Side-chain swaps in a minibinder against a SnoaL-like protein

The target is a SnoaL-like protein from Micrococcales, or possibly one domain of it: MTTSNLVPASAKPSAATASATATAGEILVRFANSIDTQDWEALGALLEPEFEATYVHTGETFDRDGFVALNRDYPGSWRFEHQQVVDGGDVGALRARVSDATGESDEVHHVATFARVRGGLVTELTEVWAEVSTPDPSRR

The starting binder is a helical design of 64 residues: SMTPMEQIRALYREVKRLFESGEDREKMKRLAYKAMEIVEPVLAEGPNRYARQAMKMAKKWLKQ

The site centres on a target loop made of Tyr74, Pro75 and Gly76, with Leu70, Trp78, His109 and Trp129 nearby. Around them lie the acidic residues Glu60, Asp73, Glu104, Glu107 and Glu131. The binder meets this surface with helices 1 and 3. All structures and binding effects described here are computed, not measured. Each variant is made from the best design so far, called the template, and is compared with it.

Gln53Asn shortens a helix 3 residue that rests on the target's Pro75 and Trp78 and hydrogen-bonds to its Glu107. Predicted affinity is lower, and the starting design remains the template. The variant has no reliable placement on the target, so the cause is unclear.

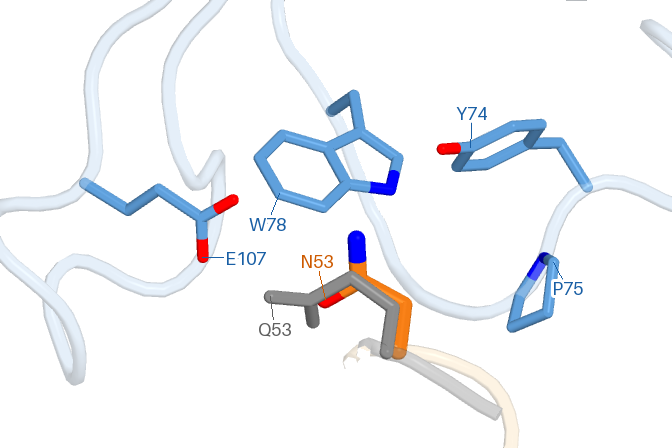
Gln53Asn, with the old side chain in gray, the new one in orange, and target Tyr74, Pro75, Trp78 and Glu107 in blue. These views use one predicted model apiece and draw its polar contacts as dashes; the discussion ignores those that don't recur across predictions.

The next variant pairs Gln53Asn with Gln7Glu, at a helix 1 position that has no lasting target contact. Computed binding goes up sharply, and both swaps enter the template. Asn53 keeps the glutamine's contacts, while Glu7 stays off the interface. Since Gln53Asn alone is unfavorable, Glu7 appears to make the difference, perhaps because a negative charge near the start of a helix stabilizes it.

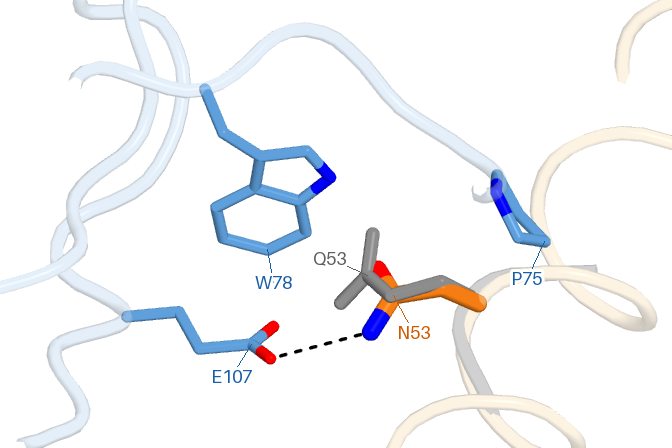
Gln53Asn in the double variant, beside target Pro75, Trp78 and Glu107.

Val39Ile adds one carbon to a helix 2 residue that does not engage the target. The predicted effect is positive, and the swap is carried forward. Ile39 makes no steady contact either, so the interface does not explain the gain; better packing within the binder is one possibility.

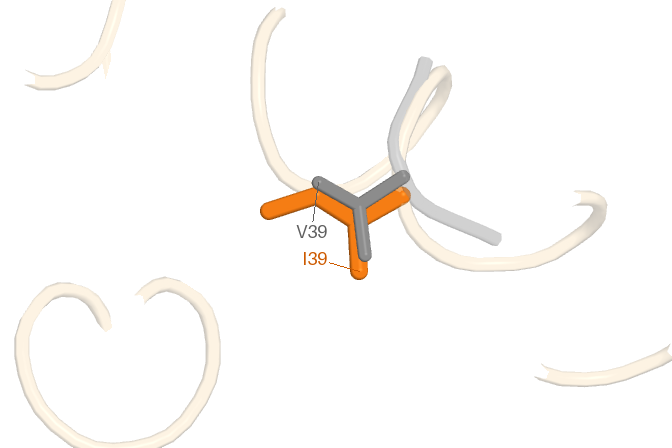
Val39Ile, with no target residue near enough to show.

Tyr50Gln replaces a helix 3 aromatic residue that lies against the target's Leu70, Tyr74 and Pro75 and shares a backbone hydrogen bond with that Tyr74. The swap is expected to hurt badly. No dependable complex emerges, probably because a slim, polar glutamine cannot cover the hydrophobic patch as a ring does.

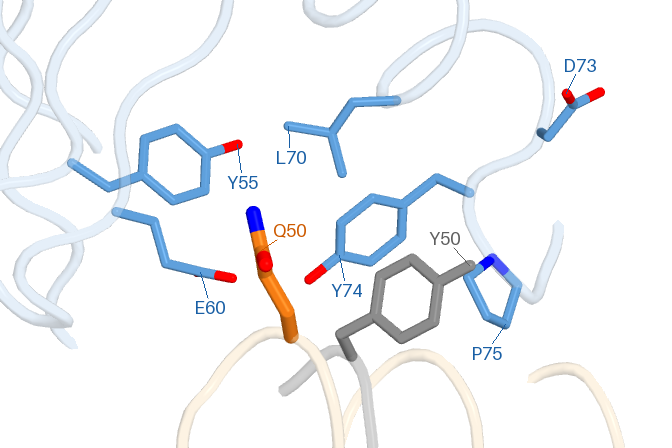
Tyr50Gln overlaid on the template's pose, with target Leu70, Tyr74 and Pro75.

Met57Ser puts a small polar side chain on helix 3, where methionine leans on the target's Pro75. It is predicted to be about neutral, and the template keeps Met57. Serine only grazes target Pro75 and Gly76, and the links from binder Arg49 to target Tyr74 and from binder Lys60 to target Glu104 disappear. The methionine contact seems to contribute little.

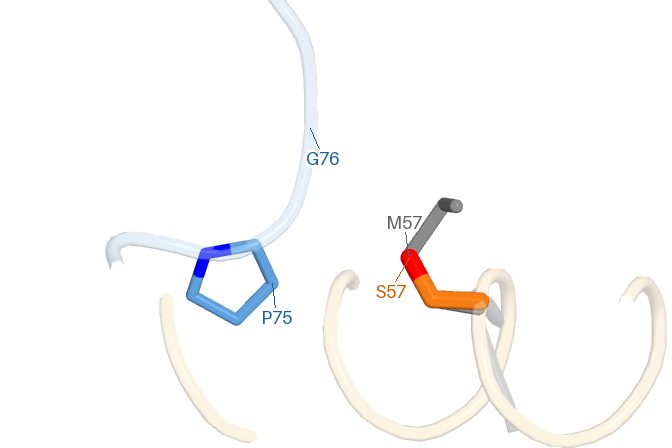
Met57Ser next to target Pro75 and Gly76.

Arg13Phe and Arg49His come together. Arg13, on helix 1, touches the target's Ala69 and forms a salt bridge with its Asp73. Arg49, on helix 3, lies among target Tyr74, Trp78, His109 and Trp129 and hydrogen-bonds to the tyrosine. Predicted affinity is much lower. Phe13 finds no steady partner, and His49 reaches only target Tyr74 and His109, hydrogen-bonding to the latter. Binder Lys16 and Asn53 also lose their bonds to target Asp73 and Glu107, respectively. Lost charge and reach are plausible causes, but the two swaps cannot be separated.

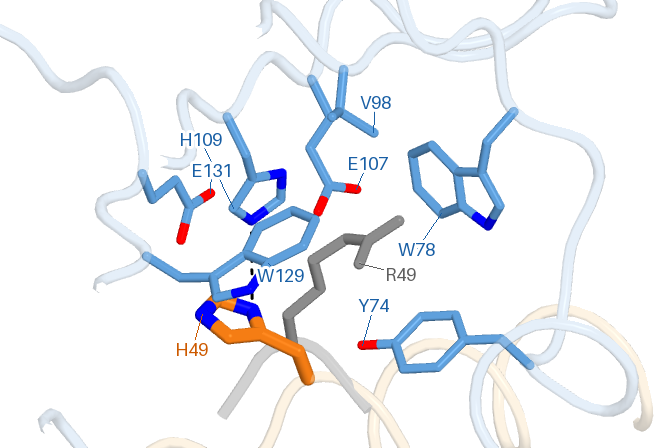
Arg49His among target Tyr74, Trp78, His109 and Trp129.

Arg13Tyr again removes a partner of the target's Asp73, this time alongside Ala54Lys, at a helix 3 alanine that sits against target Pro75. The predicted effect is strongly negative, and the binder has no well-defined position. The missing salt bridge, a long lysine crowding the proline, or both could be responsible.

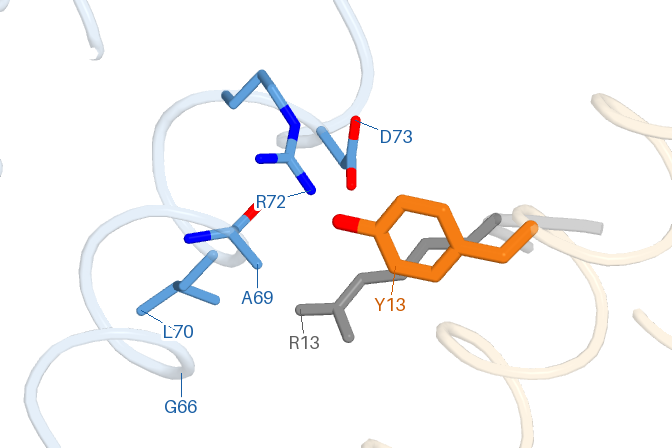
Arg13Tyr superimposed on the template's pose, near target Ala69, Arg72 and Asp73.

Lys60Asn exchanges a helix 3 lysine, salt-bridged to the target's Glu104, for a short neutral amide. Computed binding goes down steeply, leaving no trustworthy pose. Positive charge may matter beside this acidic surface, although the bridge alone is an incomplete explanation, since Met57Ser loses it at no clear cost.

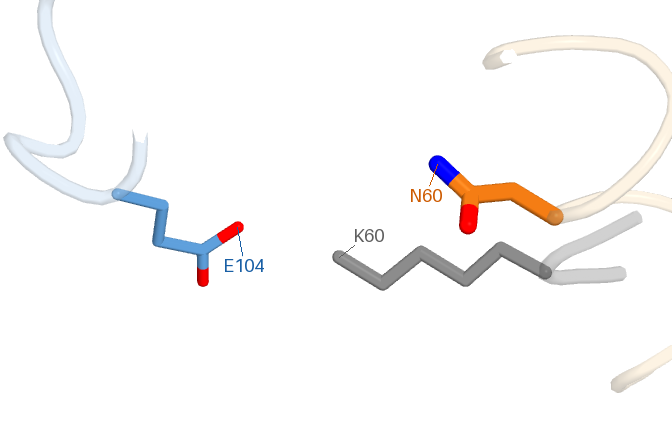
Lys60Asn placed on the template's pose, with target Glu104.

Arg13Ile with Lys60Tyr changes the residues that pair with target Asp73 and Glu104. The combination is predicted to be highly deleterious. The binder shifts, with Ile13 touching target Asp73 and Tyr60 touching target Thr102 and Glu104. Binder Tyr12 and Lys16 gain hydrogen bonds to the target backbone, and Arg49 trades its bond to target Tyr74 for a bridge to Glu131. These gains apparently cannot offset the lost salt bridges, which include those of binder Arg9 to target Glu60 and binder Lys16 to target Asp73.

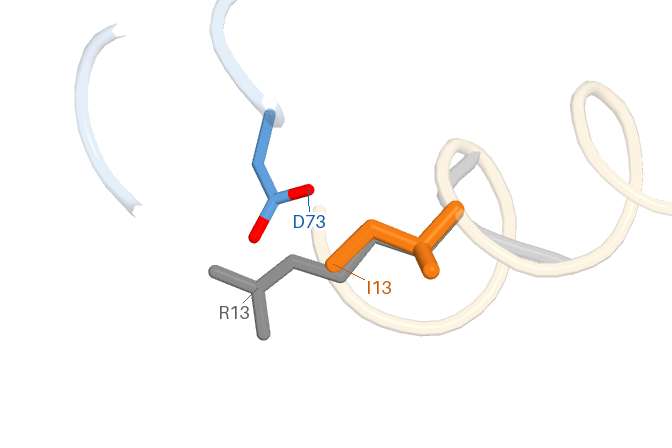
Arg13Ile beside target Asp73, with the template laid onto the variant's pose.

Tyr12Arg substitutes a flexible, charged side chain for a helix 1 ring that contacts the target's Pro75. Predicted affinity is far lower, and the bound arrangement is uncertain. Aromatic rings stack well on proline, and extra positive charge seems no substitute for that, even at an acidic site.

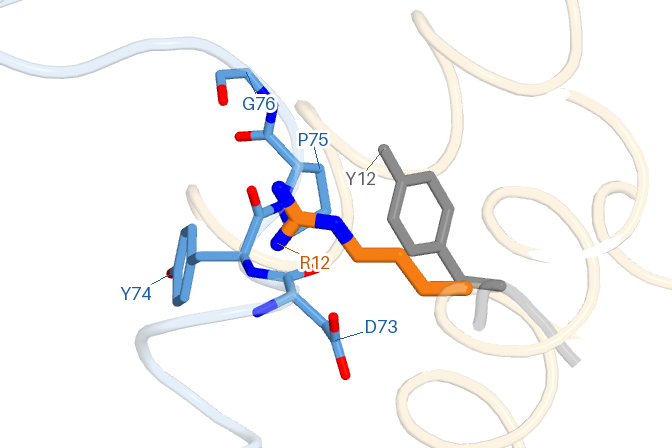
Tyr12Arg overlaid on the template's pose, with target Asp73, Tyr74, Pro75 and Gly76.

Ala54Val adds two methyl groups to the alanine facing target Pro75. This is expected to hurt a great deal. Val54 still touches the proline, but binder Met57 no longer does, and binder Lys16 loses its bridge to target Asp73. The branched side chain may prop the surfaces apart, and valine also suits a helix less well.

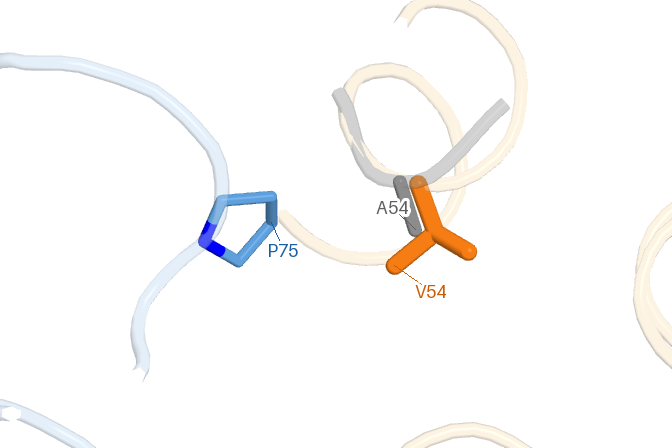
Ala54Val against target Pro75.

Ala58Leu enlarges another helix 3 alanine, one without a persistent target contact. It is predicted to be beneficial and joins the template. Leu58 also stays clear of the target, so the gain is presumably indirect, perhaps through firmer support for the helix that carries most of the interface.

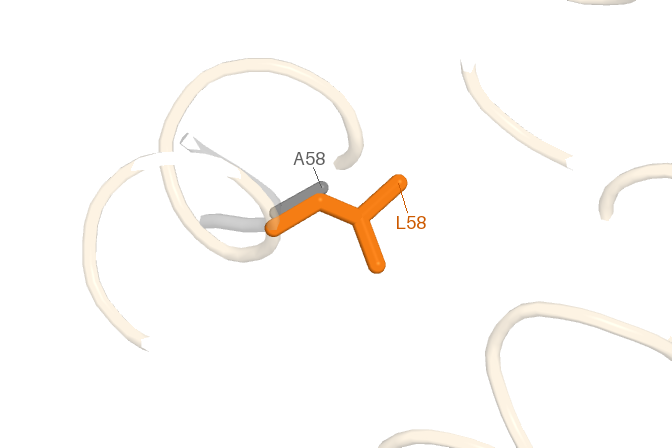
Ala58Leu, with no target residue within drawing range.

Arg49Glu and Tyr50Asn alter the neighbors that together cover the target's Leu70, Pro75 and the aromatic group around Tyr74. Computed binding goes down heavily, with no convincing docked structure. A negative charge near the target's glutamates and the loss of a ring could each contribute.

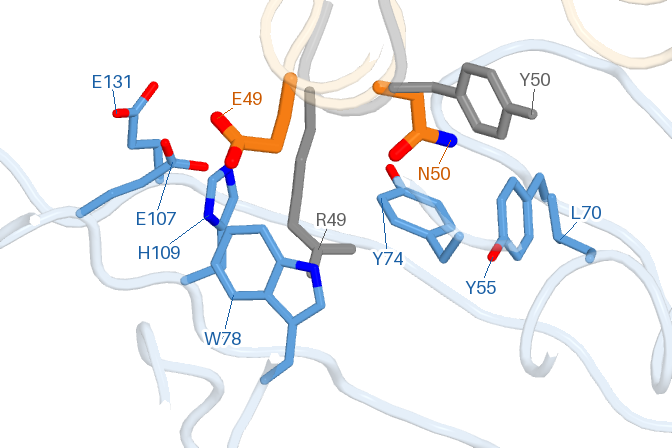
Arg49Glu and Tyr50Asn on the template's pose, with target Leu70, Tyr74, Trp78, Glu107 and Glu131.

Tyr12Val and Asn53Val change two residues that touch target Pro75, the second of which also contacts target Trp78 and Glu107. The predicted effect is large and negative. Both valines still meet the proline, and Val53 keeps Trp78, but its side chain cannot hydrogen-bond to Glu107. Binder Ala54 leaves the proline, while Arg49 gains a bond to target His109 and Met57 a contact with target Gly76. The lost ring or the lost amide may be to blame; neither swap is isolated.

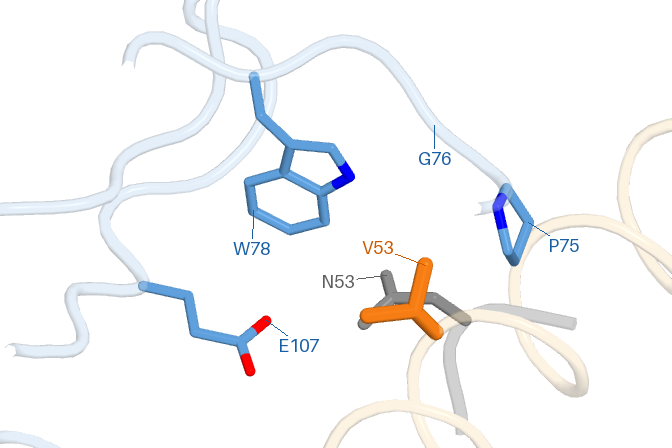
Asn53Val with target Pro75, Gly76, Trp78 and Glu107.

Ala54Glu brings a longer, acidic side chain to the alanine's contact with target Pro75. Predicted affinity is much lower, and the binder cannot be placed with confidence. Since uncharged valine also fares poorly here, size is a likely cause, possibly compounded by burying a charge.

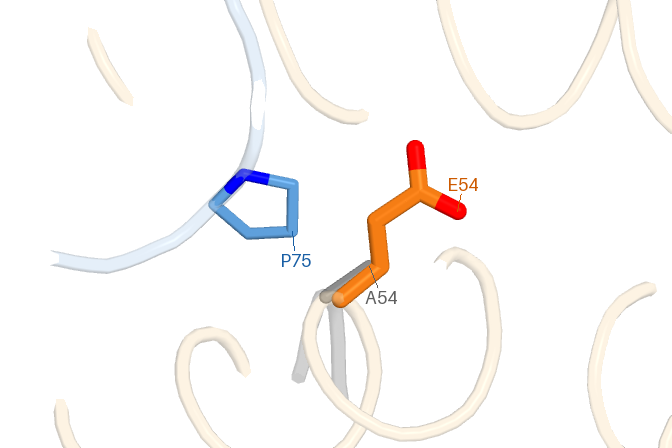
Ala54Glu beside target Pro75.

Asn53Gln restores the starting residue where asparagine contacts target Pro75, Trp78 and Glu107. The swap is expected to hurt, so Asn53 stays. Glutamine holds the proline and the hydrogen bond but loses Trp78, and the bridges from binder Arg52 to target Glu131 and binder Lys56 to target Glu107 open. The shorter amide seems to fit this template better. The starting design shows the opposite preference, so the choice appears to depend on the rest of the binder.

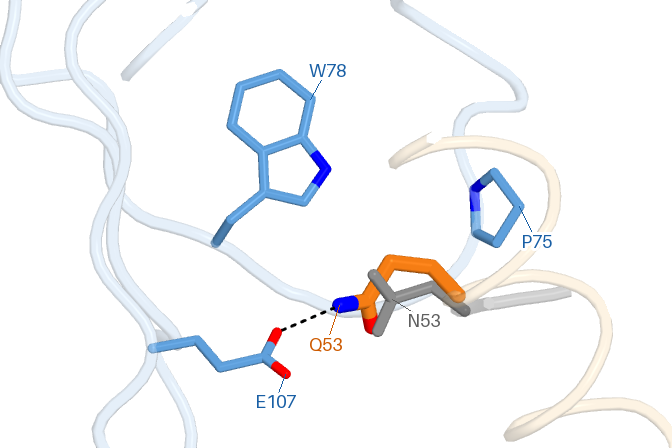
Asn53Gln near target Pro75, Trp78 and Glu107.

Lys56Arg keeps the charge of a helix 3 residue paired with the target's Glu107. Computed binding is essentially unchanged, and the swap is not kept. Arg56 pairs with target Glu104 instead, while binder Arg49 picks up Glu107 and binder Met57 reaches target Gly76. One set of salt bridges seems about as good as the other.

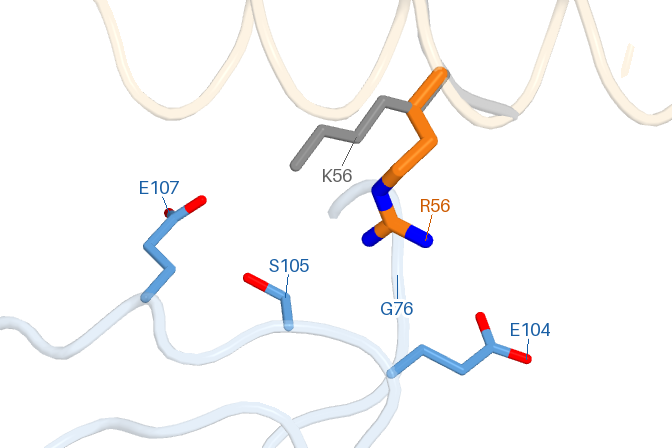
Lys56Arg with target Gly76, Glu104, Ser105 and Glu107.

Arg49Leu puts a purely hydrophobic residue where arginine lies among the target's aromatic rings and bonds to its Tyr74. It is predicted to be strongly deleterious. Leucine still touches target Tyr74, His109 and Trp129, but loses Trp78 and the hydrogen bond, and binder Asn53 lets go of target Glu107. The position probably needs arginine's length and charged tip as well as nonpolar contact.

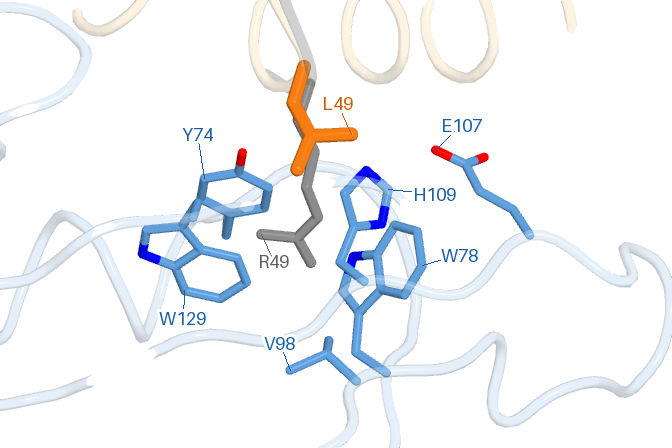
Arg49Leu among target Tyr74, Trp78, His109 and Trp129.

Ala54Asp places a short acid where alanine meets target Pro75. The predicted effect is severely negative, with no settled binding mode. As with the other replacements here, crowding is the simplest reading, and aspartate's charge and weak helix preference may add to it.

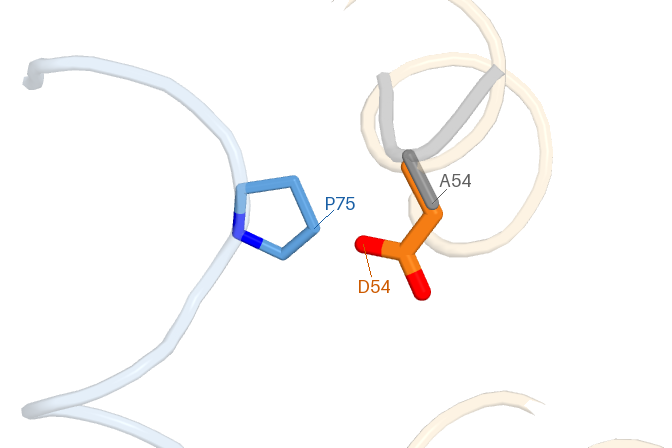
Ala54Asp superimposed on the template's pose, next to target Pro75.

The best design overall carries Gln7Glu, Val39Ile, Gln53Asn and Ala58Leu. Its interface is modelled with confidence, and its predicted affinity is far higher than that of the start. Its sequence is: SMTPMEEIRALYREVKRLFESGEDREKMKRLAYKAMEIIEPVLAEGPNRYARNAMKMLKKWLKQ

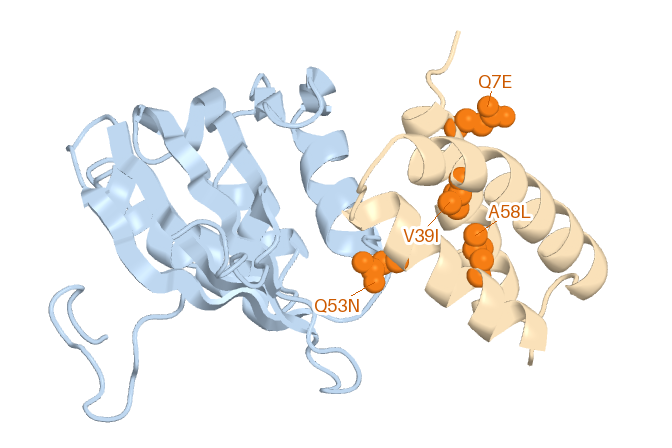
The whole final complex, with the target in pale blue, the binder in pale orange and the side chains that differ from the start as orange spheres.

The predictions favor a binder that fits closely around the target's Tyr74 and Pro75. On the binder, that means aromatic rings at 12 and 50, a side chain as small as alanine at 54, and arginine at 49 reaching toward target Trp78, His109 and Trp129. Binder position 53 suits an amide that can bond to target Glu107, with asparagine preferred in the final background. Position 57 tolerates serine, and 56 accepts either lysine or arginine.

Around that centre, the predictions favor positive charge, with binder Arg9, Arg13, Arg52 and Lys56 facing target Glu60, Asp73, Glu131 and Glu107. The case for Arg9 and Arg52 rests on contacts alone, and Arg13 is changed only in double swaps. Binder Lys60 is also worth keeping, although its bridge is not among the final contacts. Away from the interface, Glu7 and the larger hydrophobic residues Ile39 and Leu58 are expected to help. The changes to avoid are added bulk or charge at 54, loss of either tyrosine ring, a shorter residue at 49, and removal of positive charge facing the target's acidic rim.